Engineer: An arginine with two glutamates nearby marks one end of a largely helical site on our target, a bacterial PhoU domain-containing protein.

The target sequence: MDPVTLETTIKVHLKEIRERLDHAASIARAAQTCAHTGDIEKGVEIALDIEQLIYEVNTLLNAASLVNRISKT

The starting minibinder, 80 residues long: SEIEELIIGIMNQAKKNMEQLEKTKDPSLKAALLLILKFLLAALEEFRKQIENDPEYKELVKEAVKNIAKMKKSVAKFSQ

Here is the predicted structure of the unmutated complex.
């Protein structure tokens, strides 16, 4: 893969990671606020939506790390 | 060995990418997953060729060939 395509690939993955982490942070704030008002069960229910985002982030990050490692062989 | 670790890592990552490609409805995530899958396919083909005649890696080569076939099908499916 040429250096420009490699750079673009990594930048795309980092952007997708950042967007998902921002979204997860927003969900966590909503869950925390809900729990603070005393509705603990609802707070946890809201926070469960974070799990899929973290799974996607983990996939993207592991892929970017592997690509970077391969590019150095 | 380093090449063995890279091959195993590529196959594991490709499996994850293909699973998420089947599940996600997000076009930007699909595009990212597909871009990496194409890179991993090219890398796996190259690494498989480097070890294909080494009897120490006979079983790993068999596994890589199977994964290359699956990756090619997935790339074709999601490149439409």
């Amino acid at each position: 893969m040429d250096p420009v395509t490699l750079e673009t690939t990594i930048k795309v993955h980092l952007k997708e990671i950042r967007e998902r982490l921002d979204h997860a942070a927003s969900i966590a704030r909503a869950a925390q606020t809900c729990a603070h008002t005393g509705d603990i069960e609802k707070g946890v229910e809201i926070a469960l939506d974070i799990e899929q985002l973290i799974y996607e982030v983990n996939t993207l990050l592991n892929a970017a790390s592997l690509v970077n490692r391969i590019s150095k062989t | 060995s380093e090449i063995e670790e890279l091959i195993i890592g590529i196959m594991n990552q490709a499996k994850k990418n293909m699973e998420q490609l089947e599940k996600t409805k997000d076009p930007s995530l699909k595009a990212a997953l597909l871009l990496i899958l194409k890179f991993l396919l090219a890398a796996l083909e190259e690494f498989r060729k480097q070890i294909e005649n080494d009897p120490e890696y006979k079983e790993l080569v068999k596994e890589a060939v199977k994964n290359i076939a699956k990756m090619k099908k997935s790339v074709a499916k999601f490149s439409q």

Analyst: Every structure here is computed, and each change in binding is a prediction rather than a measurement.

Engineer: What does G9A+Q13H do in the binder's first helix?

Analyst: Predicted binding is improved, making this the current lead. Ala9 only grazes target Leu66 and Arg69. Binder His13 gives up glutamine's hydrogen bond to the backbone of target Thr59, but lies against Thr59, Asn62, Ala63 and Leu66. Alanine may steady the helix, though neither substitution can be credited alone.

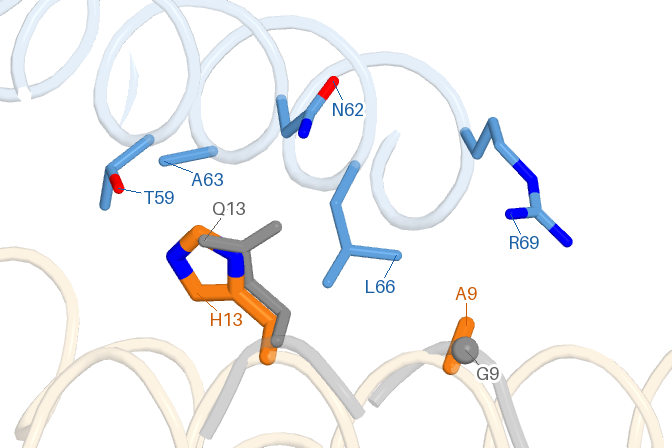
G9A+Q13H near target Thr59, Ala63 and Leu66, with old side chains gray, new ones orange and target residues blue. In every panel, a dashed line is a polar contact in that particular model; the text follows the consensus of the predictions, so the two can differ.

Engineer: And L29Y, in the second helix?

Analyst: It is predicted to bind far better and is kept. Tyr29 meets the same target residues as leucine: Arg20, Glu56 and Leu60. Its broad ring plausibly covers them more fully, with a hydroxyl suited to the charged surroundings.

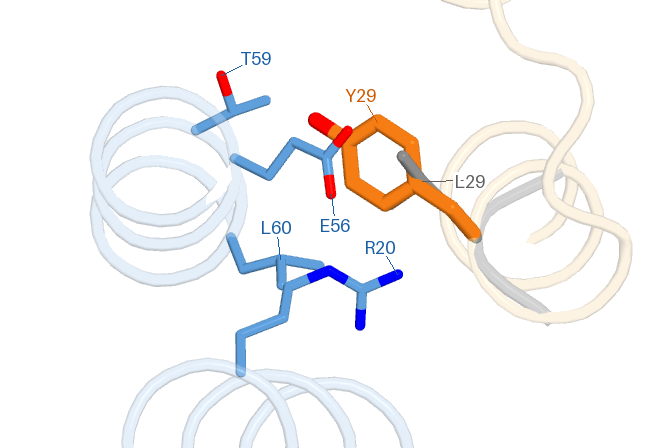
L29Y beside target Arg20, Glu56, Thr59 and Leu60.

Engineer: What about I36G+E46K, further along that helix?

Analyst: The pair comes out ahead in the prediction and carries forward. Ile36 rests against target His13 and Ala63, whereas Gly36 just brushes Thr9 and His13. Lys46 loses glutamate's faint contact with target Met1, and binder Ala9 settles against target Leu66. Less bulk may let the helices seat better, but the charge reversal could also matter.

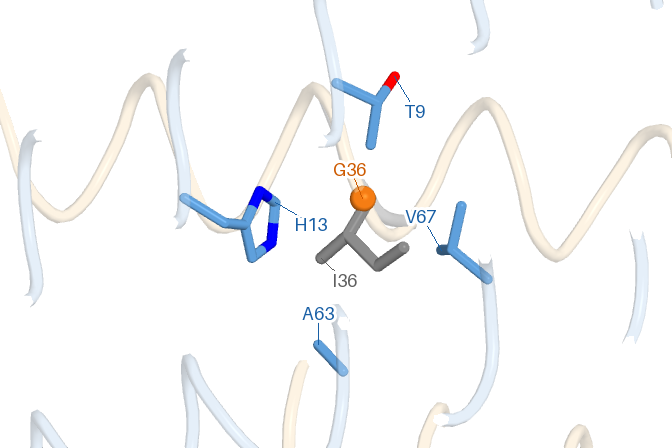
I36G with target Thr9, His13, Ala63 and Val67.

Engineer: How does A32H+L35R fare, also in the second helix?

Analyst: The calculation strongly disfavors it. Unlike the lightly touching alanine, His32 hydrogen-bonds to target His13, but Arg35 abandons leucine's packing against target Thr8, Thr9 and Val12. Binder Asp26 and Ser28 also lose their links to target Arg20 and Glu16. These losses probably outweigh the new bond.

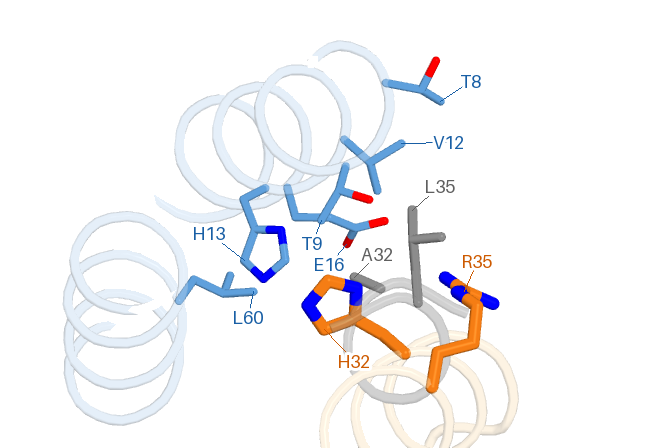
A32H+L35R facing target Thr8, Thr9, Val12 and His13.

Engineer: And Y29R+L35H?

Analyst: It is expected to be a much weaker binder. No reliable bound arrangement emerges, so the new contacts are unknown. Replacing two packing residues with more polar ones may be the cause, but their effects cannot be separated.

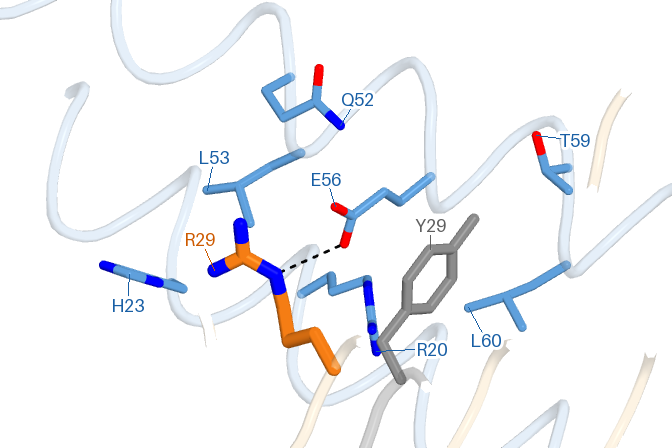
Y29R with target residues including Arg20, Glu56 and Leu60.

Engineer: What happens with A14G+Y29F?

Analyst: Predicted binding is reduced. Phe29 still meets target Arg20, Glu56 and Leu60, and binder position 14 has no stable contact either way. The cost could be the missing hydroxyl, glycine loosening the first helix, or both.

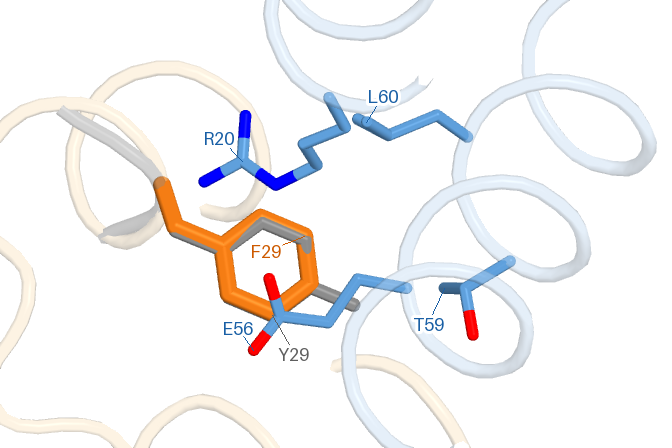
Y29F among target Arg20, Glu56, Thr59 and Leu60.

Engineer: What of L33K, in the second helix?

Analyst: It comes out far behind in the prediction. Lys33 hydrogen-bonds to target Thr59, which leucine hardly reaches, and binder Tyr29 bonds there too. However, binder Gln20 loses its bond to that threonine, and binder His13 loses contact with target Thr59 and Ala63. Lysine seems to disrupt an existing arrangement, perhaps while partly burying a charge.

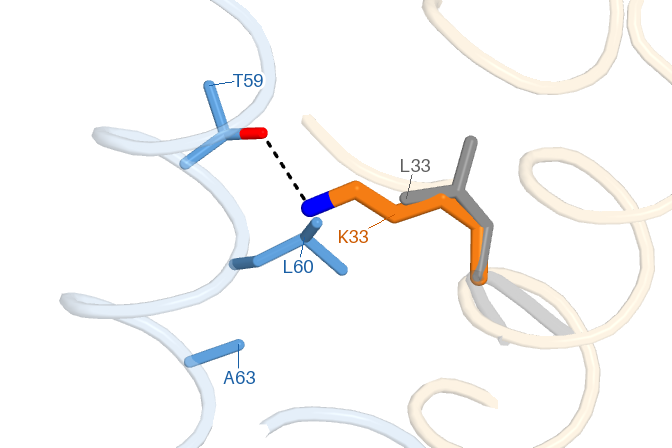
L33K near target Thr59, Leu60 and Ala63.

Engineer: How does A9M compare with the current lead?

Analyst: Predicted binding is essentially unchanged, so alanine stays. Both side chains lean on target Leu66. The extra length brings no evident benefit, even with a salt bridge gained between binder Glu5 and target Arg69.

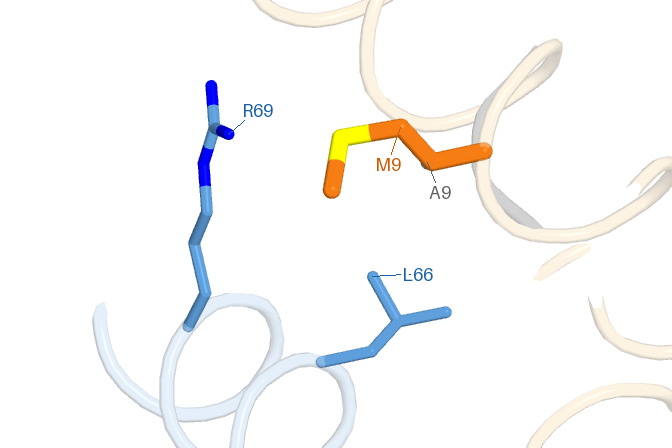
A9M beside target Leu66 and Arg69.

Engineer: And H13Q+A42P, one substitution in each helix?

Analyst: This trial is favored by the calculation and becomes the current lead. Gln13 regains its hydrogen bond to the backbone of target Thr59, and binder Ile10 gains contact with target Leu66. Pro42 loses alanine's slight touch on target Met1. Since proline usually strains helices, the restored bond is a tempting explanation, but nothing isolates it.

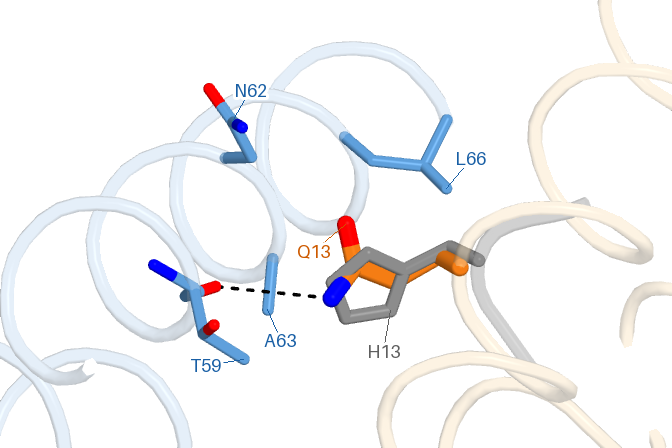
H13Q with target Thr59, Asn62, Ala63 and Leu66.

Engineer: What does D26W do in the loop between those helices?

Analyst: It is predicted to bind worse. Asp26 forms a salt bridge with target Arg20, while tryptophan finds no lasting partner. The bridge appears worth having despite the like charge of target Glu56 nearby.

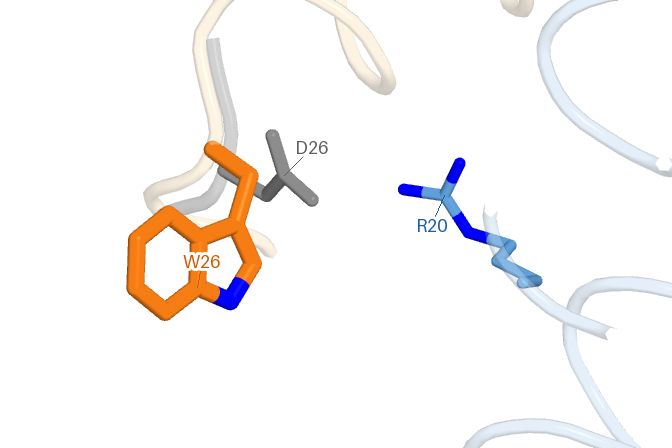
D26W and target Arg20.

Engineer: What about L21M+F47L?

Analyst: It comes out about level in the prediction and is not adopted. Position 21, in the binder's first helix, makes no consistent contact either way. In the second, Leu47 loses phenylalanine's packing against target Ile70 and Thr73, suggesting that this contact is dispensable.

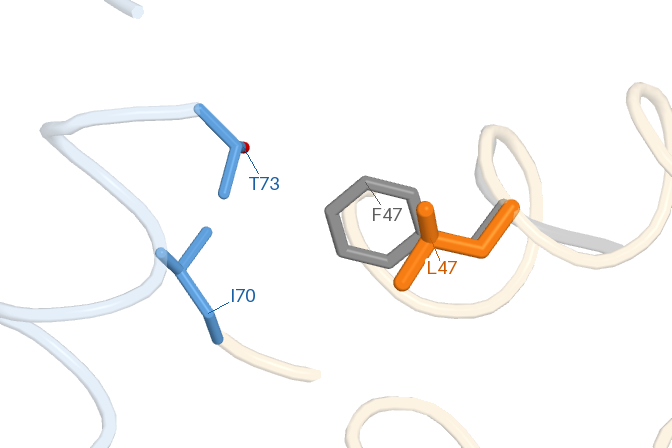
F47L near target Ile70 and Thr73.

Engineer: And S28Y+F39I, both in the second helix?

Analyst: Predicted binding is about the same, so the current lead stands. Tyr28 lacks serine's hydrogen bond to target Glu16. Ile39 keeps target Leu6, Thr9 and Val67 while trading Ile70 for Met1. Binder Leu35 and Phe47 also lose some packing, so the contacts do not readily explain the tie.

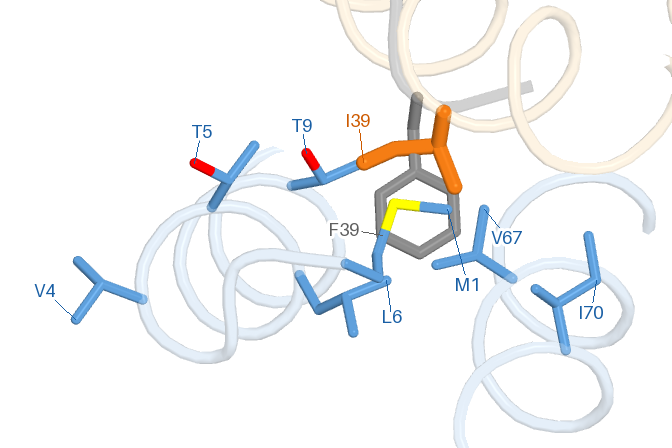
F39I among target Met1, Leu6, Thr9, Val67 and Ile70.

Engineer: How does Y29D fare?

Analyst: Predicted binding is sharply reduced. Asp29 touches target Arg20 and makes a backbone hydrogen bond with it, but loses Glu56 and Leu60 and sits near target Glu19. Lost coverage and charge repulsion probably both contribute.

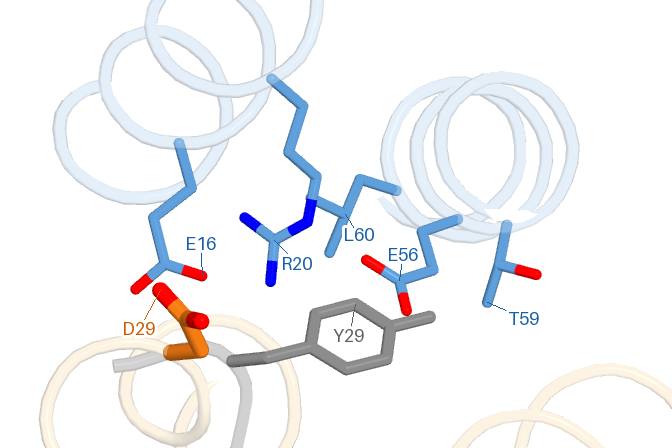
Y29D with target Glu16, Arg20, Glu56 and Leu60.

Engineer: What happens with I10Y, in the first helix?

Analyst: It is heavily disfavored by the calculation. Ile10 nestles against target Leu66 and Ile70, whereas the variant cannot be placed with confidence. Tyrosine may be too large or polar for that hydrophobic spot.

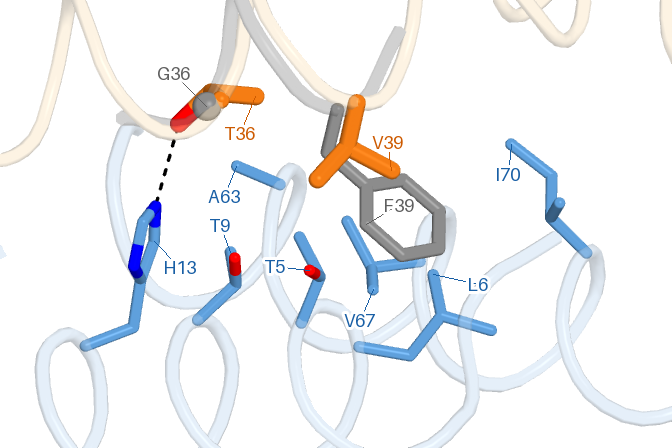
I10Y belongs to the overlay described next, while this view shows G36T+F39V near target His13, Ala63 and Val67.



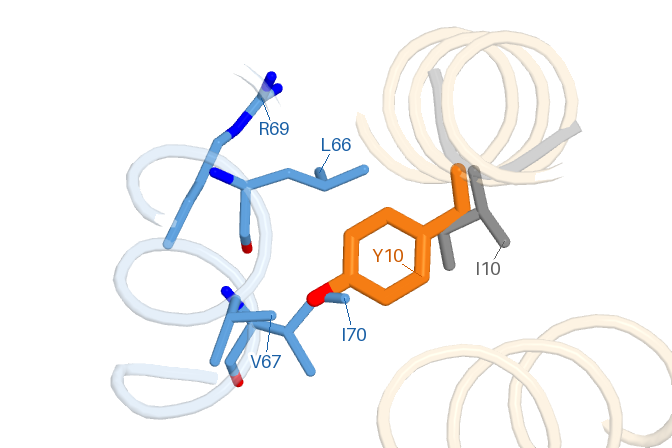
I10Y laid onto the earlier design's pose, beside target Leu66, Val67, Arg69 and Ile70.

Engineer: And G36T+F39V, the trial that comes just before I10Y, from the same lead?

Analyst: Predicted binding is roughly unchanged, and neither substitution is kept. Where glycine only skims target His13, Thr36 hydrogen-bonds to it and reaches Ala63. Val39 retains target Leu6, Thr9 and Val67 but loses Ile70. Gains and losses may cancel, or both may be small.

Engineer: What does Y29L+G36P do?

Analyst: It is predicted to bind much worse. Leu29 keeps tyrosine's partners and Pro36 presses against target His13 and Ala63, but binder Ile10 loses target Leu66, and binder Gln20 loses its bond to target Tyr55. Undoing L29Y probably costs much, and proline may also distort the helix.

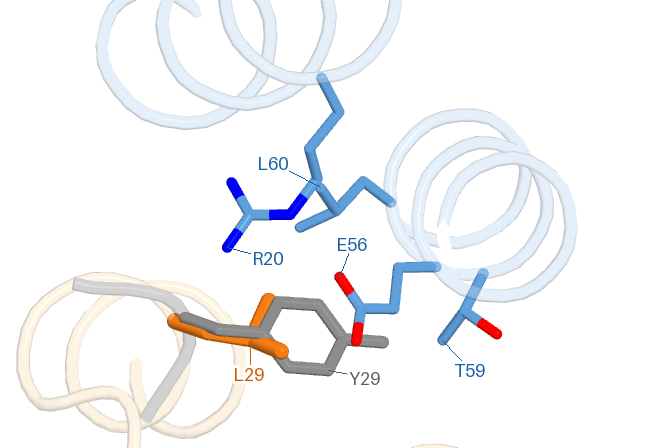
Y29L against target Arg20, Glu56, Thr59 and Leu60.

Engineer: And Y29Q?

Analyst: It falls far behind in the prediction. Gln29 hydrogen-bonds to target Arg20 and still touches Glu56, but no longer covers Leu60. A polar bond apparently cannot replace the ring's packing.

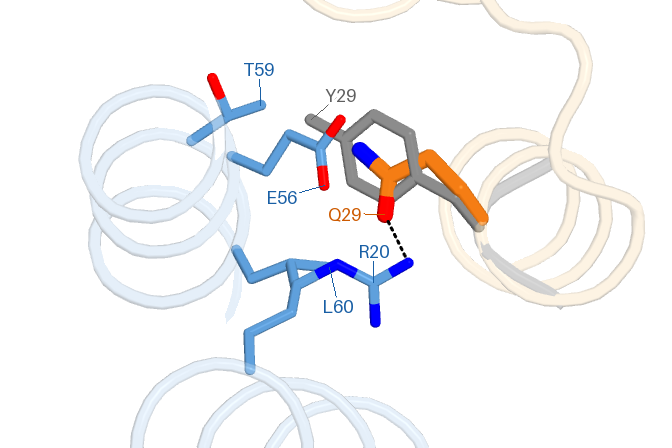
Y29Q beside target Arg20, Glu56, Thr59 and Leu60.

Engineer: Which design is best overall?

Analyst: The one carrying G9A+L29Y+I36G+A42P+E46K, with Gln13 restored. It is predicted to bind far better than the start, with a confidently modelled interface.

Its sequence: SEIEELIIAIMNQAKKNMEQLEKTKDPSYKAALLLGLKFLLPALEKFRKQIENDPEYKELVKEAVKNIAKMKKSVAKFSQ

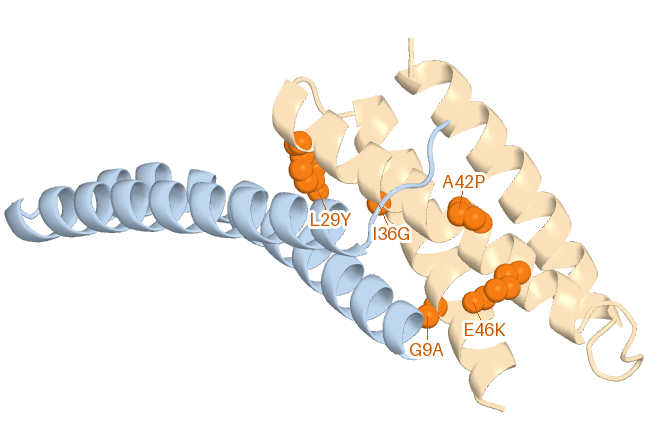
The final complex, with the target pale blue, the binder pale orange and side chains that differ from the start as orange spheres.

Engineer: What does this target want from a binder?

Analyst: The predictions most clearly favor tyrosine at binder position 29, spanning target Arg20, Glu56 and Leu60, with binder Asp26 pairing with that arginine. The favored design also has Gln13 and Gln20 hydrogen-bonding to target Thr59. Its hydrophobic packing puts Ile10 on target Leu66 and Ile70, Leu35 on target Thr8, Thr9 and Val12, and Phe39 on target Leu6 and Val67.

Binder positions 9, 39 and 47 appear to tolerate other hydrophobic side chains, and glycine or threonine can serve at 36, though both come with other substitutions. The predictions argue against aspartate, glutamine or leucine at 29, lysine at 33, tyrosine at 10 and giving up the salt bridge at 26. They do not reward a new hydrogen bond that comes at the expense of existing packing.